Mutations in a minibinder against a TIGR03067 domain

The surface covered by the binder was a largely hydrophobic face of β-strands, bordered by polar and charged loops, on a TIGR03067 domain-containing protein from Planctomycetaceae. The binder was a mostly helical minibinder of 71 residues. All structures and outcomes here came from computational predictions of the interface, not from measurements.

Target sequence: MALANELNLQEQKKSIQGKWSSIWGSGSSDKIDETVCFQFEGDKVYITFKKDVDPIERDFKIISFDKSGKGSIDFSNPSSQELNKGLYILKQDTLILFFPTAGEPRPKEISAYLRKDENILFYIFVRDK

Starting binder: RRRYRFRIRSSALIRALDLFIDLVREEPLSEEEKAAIISEARAIQKAAAAGEDVEDEADSFFSRFLGLRLR

Structure prediction before any mutation:
Amino acid sequence: MALANELNLQEQKKSIQGKWSSIWGSGSSDKIDETVCFQFEGDKVYITFKKDVDPIERDFKIISFDKSGKGSIDFSNPSSQELNKGLYILKQDTLILFFPTAGEPRPKEISAYLRKDENILFYIFVRDK
Amino acid sequence: RRRYRFRIRSSALIRALDLFIDLVREEPLSEEEKAAIISEARAIQKAAAAGEDVEDEADSFFSRFLGLRLR
Repeated sequence: MALANELNLQEQKKSIQGKWSSIWGSGSSDKIDETVCFQFEGDKVYITFKKDVDPIERDFKIISFDKSGKGSIDFSNPSSQELNKGLYILKQDTLILFFPTAGEPRPKEISAYLRKDENILFYIFVRDK
Repeated sequence: RRRYRFRIRSSALIRALDLFIDLVREEPLSEEEKAAIISEARAIQKAAAAGEDVEDEADSFFSRFLGLRLR
């Protein structure tokens, strides 16, 4: 079981590679009129929140993945000790990402988000081609 | 310059809502709650496929059912 989970995690890491552009987003910052881009390359992600601003670089690691298509993903700044402990849902060319504030615990399930009174960045991405 | 003009991206929104419906079916919710969520998601899909501007409906749906709060 642990070995099968590791192989599935590597497949998920391969599947998440590439460039993703948002079609919807929310969070603690007010509504952003510009497309957000996440570009996953190897163990790194390059995040563009605004056109003509240099991308933000983070490390990422997929921690777990289940049969319903939900996974846990951590993001870290190389110069910081705290993690953004997120959840993601990946299917073919669609990625949904839940991105809590760094240092907060990982949400346990999607239904918990229905009742939370907090700021979580949420994005619906489509894969760029 | 509204990035959420779903008329241009309606096929992507429709696919995202399909994924969300699949996830709702697996959630520990009552059948009544599942049916209501799925019915709303499908109504948004139908409107988007017809070319309607569904930005407000989609925002309300995701904000309510994902627990996210907009400032």

In the starting model, the binder's first helix laid A12, A16, L19 and L23 along the target's strands. From its third helix, F62 and L66 met the target's aromatic W24, F98 and F122. Each step mutated the incumbent, meaning the best design up to that point.

Step 1 tested A16Y/E33Q/L70Q, and predicted binding worsened. Binder A16 had rested against target I124, while E33 and L70 had no consistent partner. The mutant could not be placed on the target with confidence, so its contacts were unknown. A tyrosine may have been too large for the space the alanine occupied, although that mutation was not tested alone.

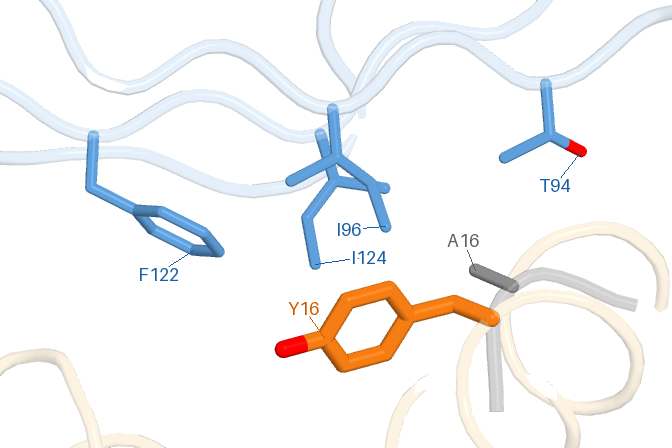
A16Y near target T94, I96, F122 and I124, with the old side chain in gray, the new one in orange and target residues in blue. Each close-up shows one of several predicted models, with close polar atoms joined by dashes; some don't hold up in repeat predictions, and the text doesn't count them.

In step 2, the L23A/L66F change seemed to help predicted binding, and the variant became the incumbent. Binder L23 had pressed against target K70, I89 and I110, which the alanine only grazed. F66 kept the leucine's partners, target F98 and F122. The binder shifted, and its D22 lost a salt bridge to target K91. An aromatic ring may have suited the target's phenylalanines better, or the smaller residue at 23 may have let the helices settle differently.

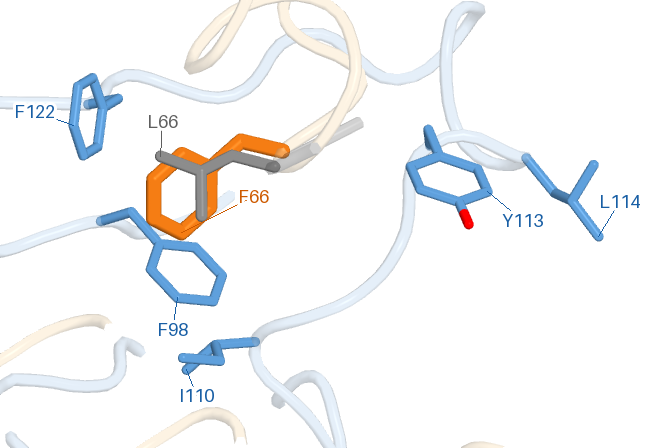
L66F among target F98, I110, Y113, L114 and F122.

Relative to the incumbent, E26D/D59N in step 3 was predicted to bind about the same, and it was not kept. Binder residue 26 stayed against target S68 despite being shortened. N59 still lay on target W24 but lacked the hydrogen bond that D59 had made, and the pose moved. That bond therefore appeared dispensable in this setting.

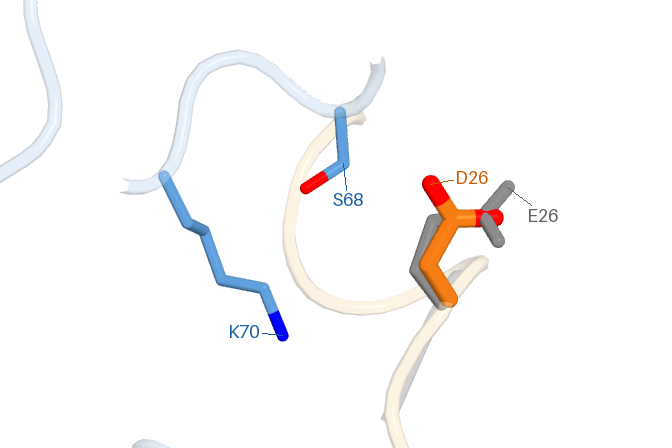
E26D beside target S68 and K70.

Under L29G/E55D/R64F, in step 4, the modelled interface became weaker. L29, in the loop after the binder's first helix, had contacted target S111, whereas E55 and R64 had no regular contact. No reliable pose emerged for the mutant. Glycine removes a side chain and loosens the backbone, which could have unsettled the loop, but the other mutations could not be excluded.

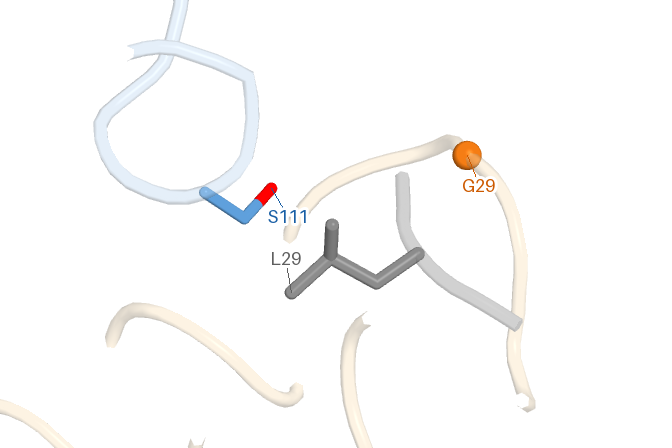
L29G beside target S111.

With L13M/P28E in step 5, predicted affinity stayed about level, and the incumbent stood. Leucine and methionine at binder position 13 both only brushed target I23. Binder P28 had leaned on target E109, and the glutamate put a like charge beside it. Any repulsion was apparently small or offset, perhaps because water screened the charges.

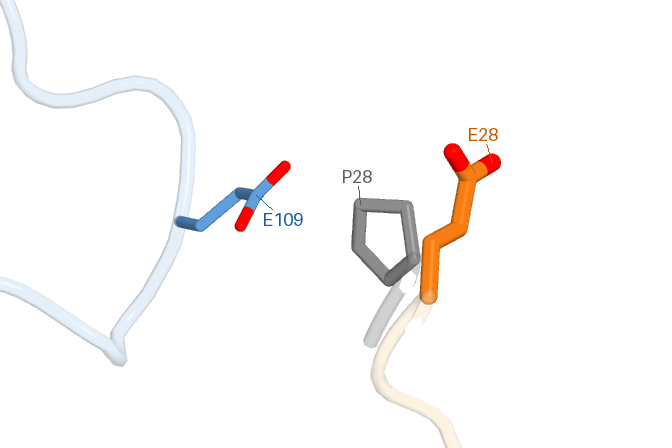
P28E beside target E109.

For the R64Y/F65I variant of step 6, binding was expected to be on par with the incumbent's, and it was set aside. Neither residue at binder position 64 engaged the target. F65 had contacted target I110, S111 and Y113 and shared a backbone hydrogen bond with target A112, while I65 merely skimmed Y113. The contacts did not explain why this loss cost so little.

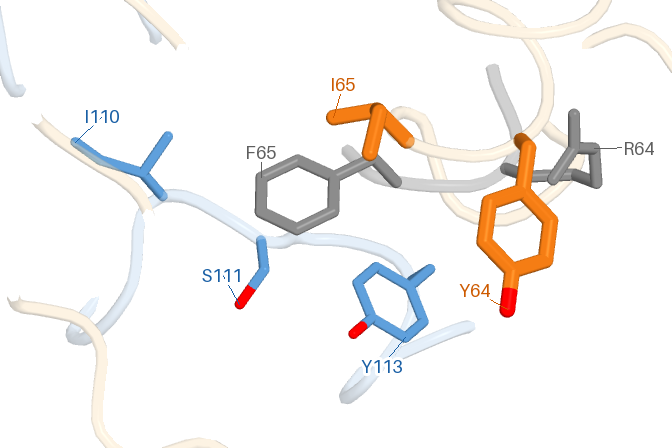
F65I and R64Y near target I110, S111 and Y113.

Step 7 concerned A12E/L19I/S63E, and predicted binding held, leaving the incumbent in place. Binder A12 had only grazed target I23 and V126, and the longer glutamate lay more fully against V126. I19 occupied the leucine's site among target I89, K91, T94 and I96. E63 gained a faint contact with target W24. These modest changes may have been individually neutral or may have cancelled out.

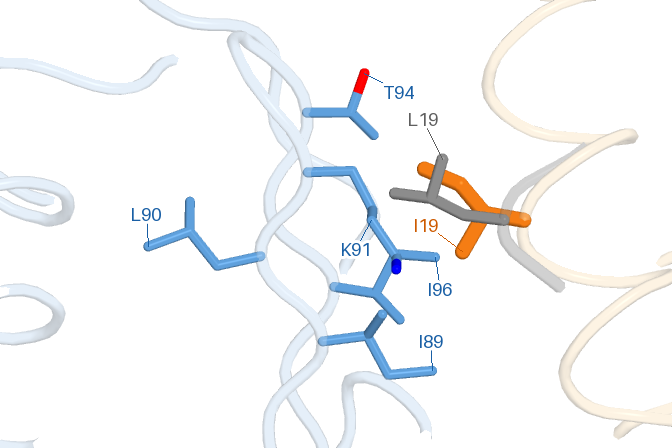
L19I among target I89, L90, K91, T94 and I96.

The A12I/F65Y change in step 8 seemed to hurt predicted binding. Binder A12 had been in light contact with target I23 and V126, and F65 had lain along target I110, S111 and Y113. The mutant's placement was too uncertain to show what replaced those contacts. Either the branched isoleucine or the added hydroxyl could have disturbed the fit.

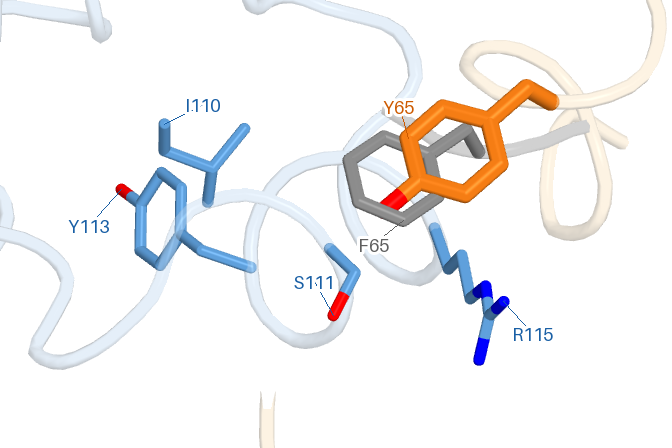
F65Y near target I110, S111, Y113 and R115.

Compared with the incumbent, R1S/I8G/A12E in step 9 was predicted to bind better, and it was carried forward. Binder S1 and G8 made slight new contacts with target S29 and I23, respectively, and E12 again settled on target V126. Binder R7 gained a backbone-to-backbone hydrogen bond with target I23, while F65 left target I110. Glycine's flexibility may have let the neighbouring backbone pair with the target strand. A12E had already appeared in a neutral combination, which hinted that it was not the whole explanation.

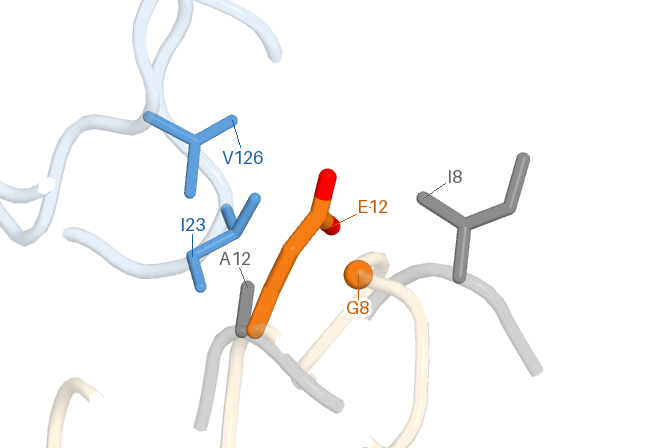
A12E and I8G near target I23 and V126.

Under F20H/L29K, in step 10, the computed interface weakened. Binder F20 had lightly touched target I96, and the histidine found no lasting partner. L29 had rested on target S111, whereas the lysine only brushed S111 and E109. As the pose shifted, binder F6 reached target W24, but binder E27 lost its contact with target I110 and its hydrogen bond to the S111 backbone, ending up near the like-charged E109. Replacing hydrophobic side chains with polar ones plausibly loosened this edge of the interface.

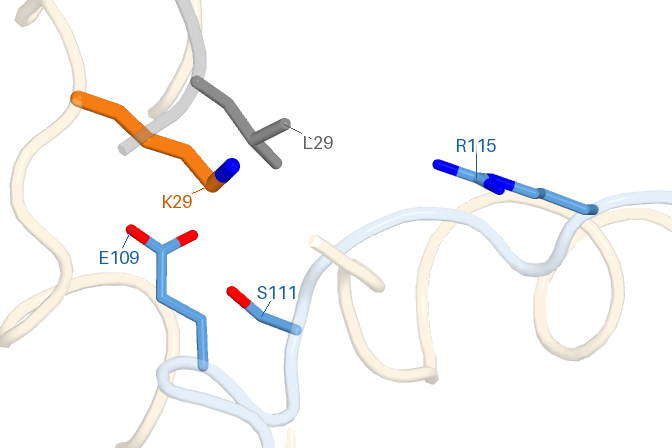
L29K near target E109, S111 and R115.

With L19D/L70D in step 11, predicted affinity decreased. Binder D19 kept target K91 and T94 as neighbours and hydrogen-bonded to T94, but it lost the leucine's contact with I89. D70 gave up a marginal contact with target R115, and binder E27 came away from target E109. Stripping water from a carboxylate in a partly hydrophobic site probably cost more than the hydrogen bond returned.

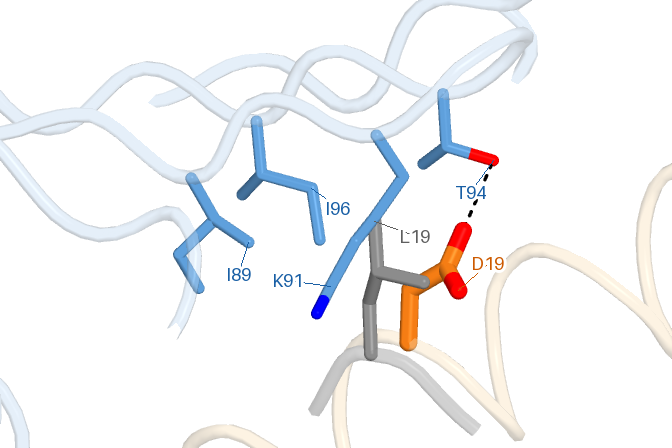
L19D among target I89, K91, T94 and I96.

For R15Q/L68A/L70P in step 12, expected binding roughly matched that of the incumbent, which was retained. Binder Q15 grazed target T94 as the arginine had. A68 picked up a slight contact with target S26, P70 lost one with target R115, and binder F6 met target W24. The mutated positions were all peripheral, which probably accounted for their tolerance.

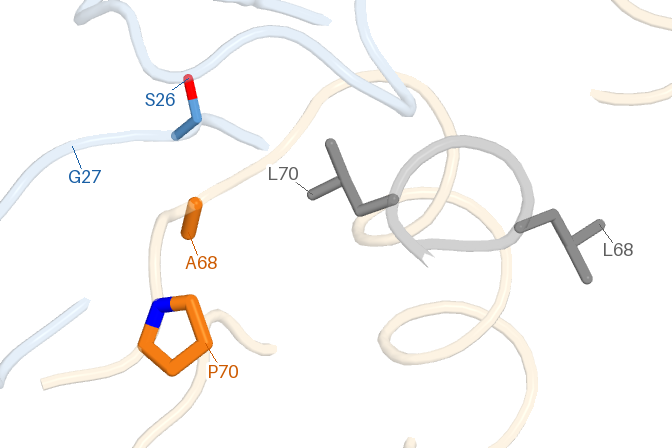
L70P and L68A near target S26 and G27, with the old binder laid onto the new pose.

Step 13 examined R2Y/L19W, and predicted binding worsened greatly. Binder Y2 reached target S28 and I32, where the arginine had made no stable contact. W19, like the earlier aspartate, lay against target K91 and T94 and hydrogen-bonded to T94, but lost I89. The indole was probably too bulky to sit where leucine had. Neither mutation at 19 was isolated, but the shared pattern suggested that a bond to T94 was no substitute for a good aliphatic fit.

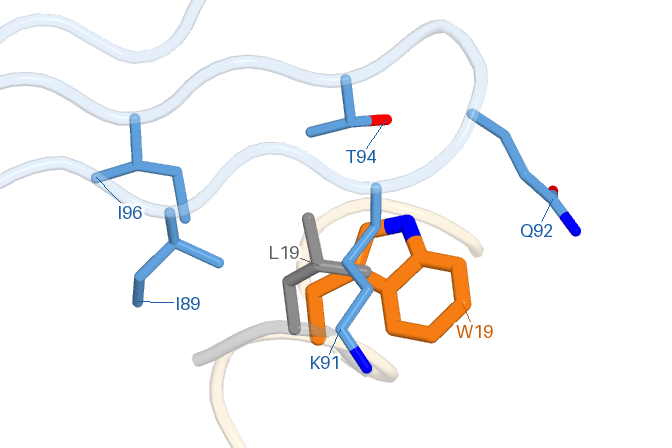
L19W among target I89, K91, Q92, T94 and I96.

In step 14, the L19I/F65Y change appeared to help modelled binding, and it gave the new incumbent. Binder I19 kept target I89, K91 and T94 and added I96, which the leucine no longer engaged in this background. Y65 lay on target L114 as the phenylalanine had, and binder R2 gained contact with target S29. Both mutations had appeared before, L19I in a neutral variant and F65Y in a worse one. Their earlier companions, or the changes adopted in step 9, may have made the difference.

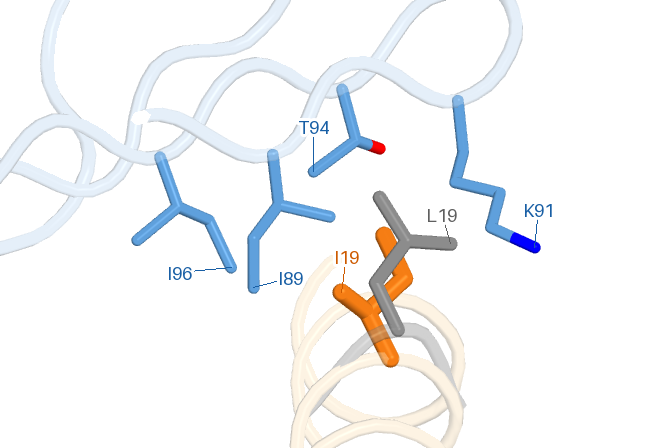
L19I among target I89, K91, T94 and I96.

Relative to that incumbent, R2F/E26D in step 15 was predicted to bind about equally well, and it was not adopted. Binder position 2 traded target S29 and I32 for K31. D26 sat against target S68, where the glutamate had only skimmed S68 and K70, and binder R7 gained a hydrogen bond to target T35. These exchanges around the rim seemed to bring no net benefit.

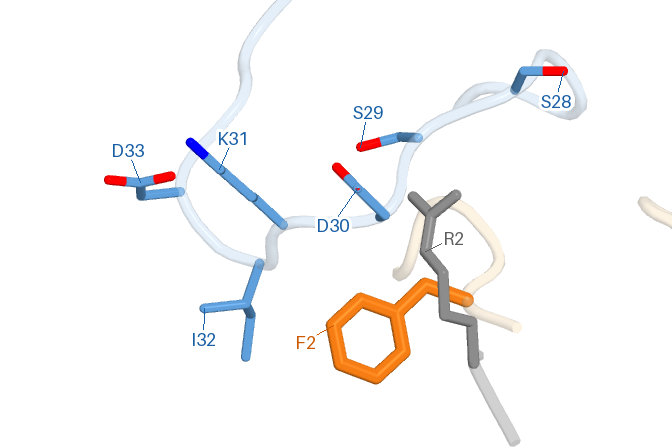
R2F beside the target loop from S28 to D33.

Under F20L/L68A/R69S, in step 16, the predicted interface became stronger, and the mutations were kept. Binder F20 had by then been lying against target I96, F122 and I124, and the leucine retained I96 and F122. L68 had rested on target S26, while the alanine lightly touched S26, R115, E118, N119 and I120. Position 69 stayed clear of the target, and binder R2 lost target S29. Smaller side chains may have eased crowding, but the contacts gave no clear reason for the gain.

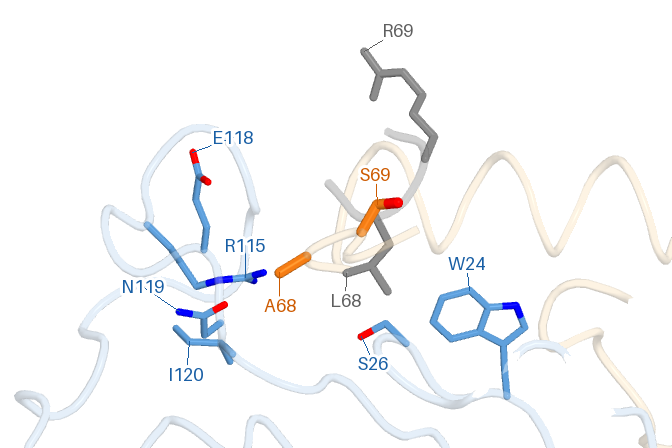
L68A and R69S with target W24, S26, R115, E118, N119 and I120.

The step 16 design was the best overall, with a confidently modelled interface and far better predicted binding than the start. It carried R1S/I8G/A12E/L19I/F20L/L23A/F65Y/L66F/L68A/R69S, accumulated in steps 2, 9, 14 and 16.

Final binder: SRRYRFRGRSSELIRALDILIDAVREEPLSEEEKAAIISEARAIQKAAAAGEDVEDEADSFFSRYFGASLR

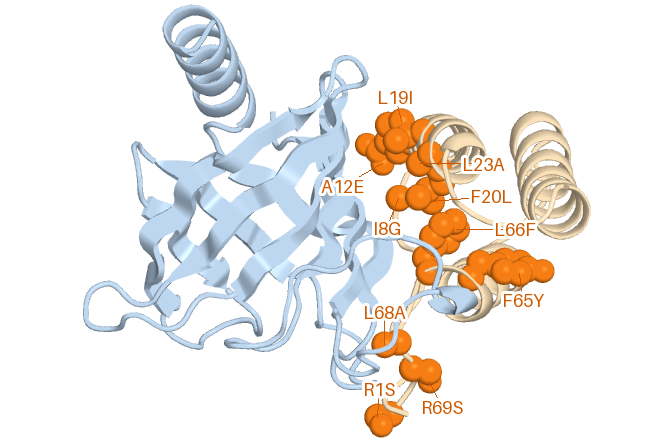
The final complex, with the target in pale blue, the binder in pale orange and the side chains that differ from the start as orange spheres.

The predictions favored a binder that covered the target's strands with closely fitted hydrophobic side chains, although every mutation came in a group and individual roles remained inferences. On the first helix, that meant a small residue at 16 over target I124, isoleucine or leucine at 19 against target I89 and I96, and a hydrophobic residue such as leucine at 20, with alanine sufficient at 23. On the third helix, it meant aromatic F62 and F66 against target W24, F98 and F122. Position 65 accepted several side chains, ending as a tyrosine on target Y113.

Around that core, the favored models had G8 beside a backbone hydrogen bond from binder R7 to target I23, and binder E12 on target V126. Binder E27 hydrogen-bonded to target I110 and S111, with the hydrophobic L29 nearby. Variants with a bulky residue at 16, isoleucine at 12, aspartate or tryptophan at 19, histidine at 20, or glycine or lysine at 29 were all predicted to bind worse, making these the substitutions to avoid.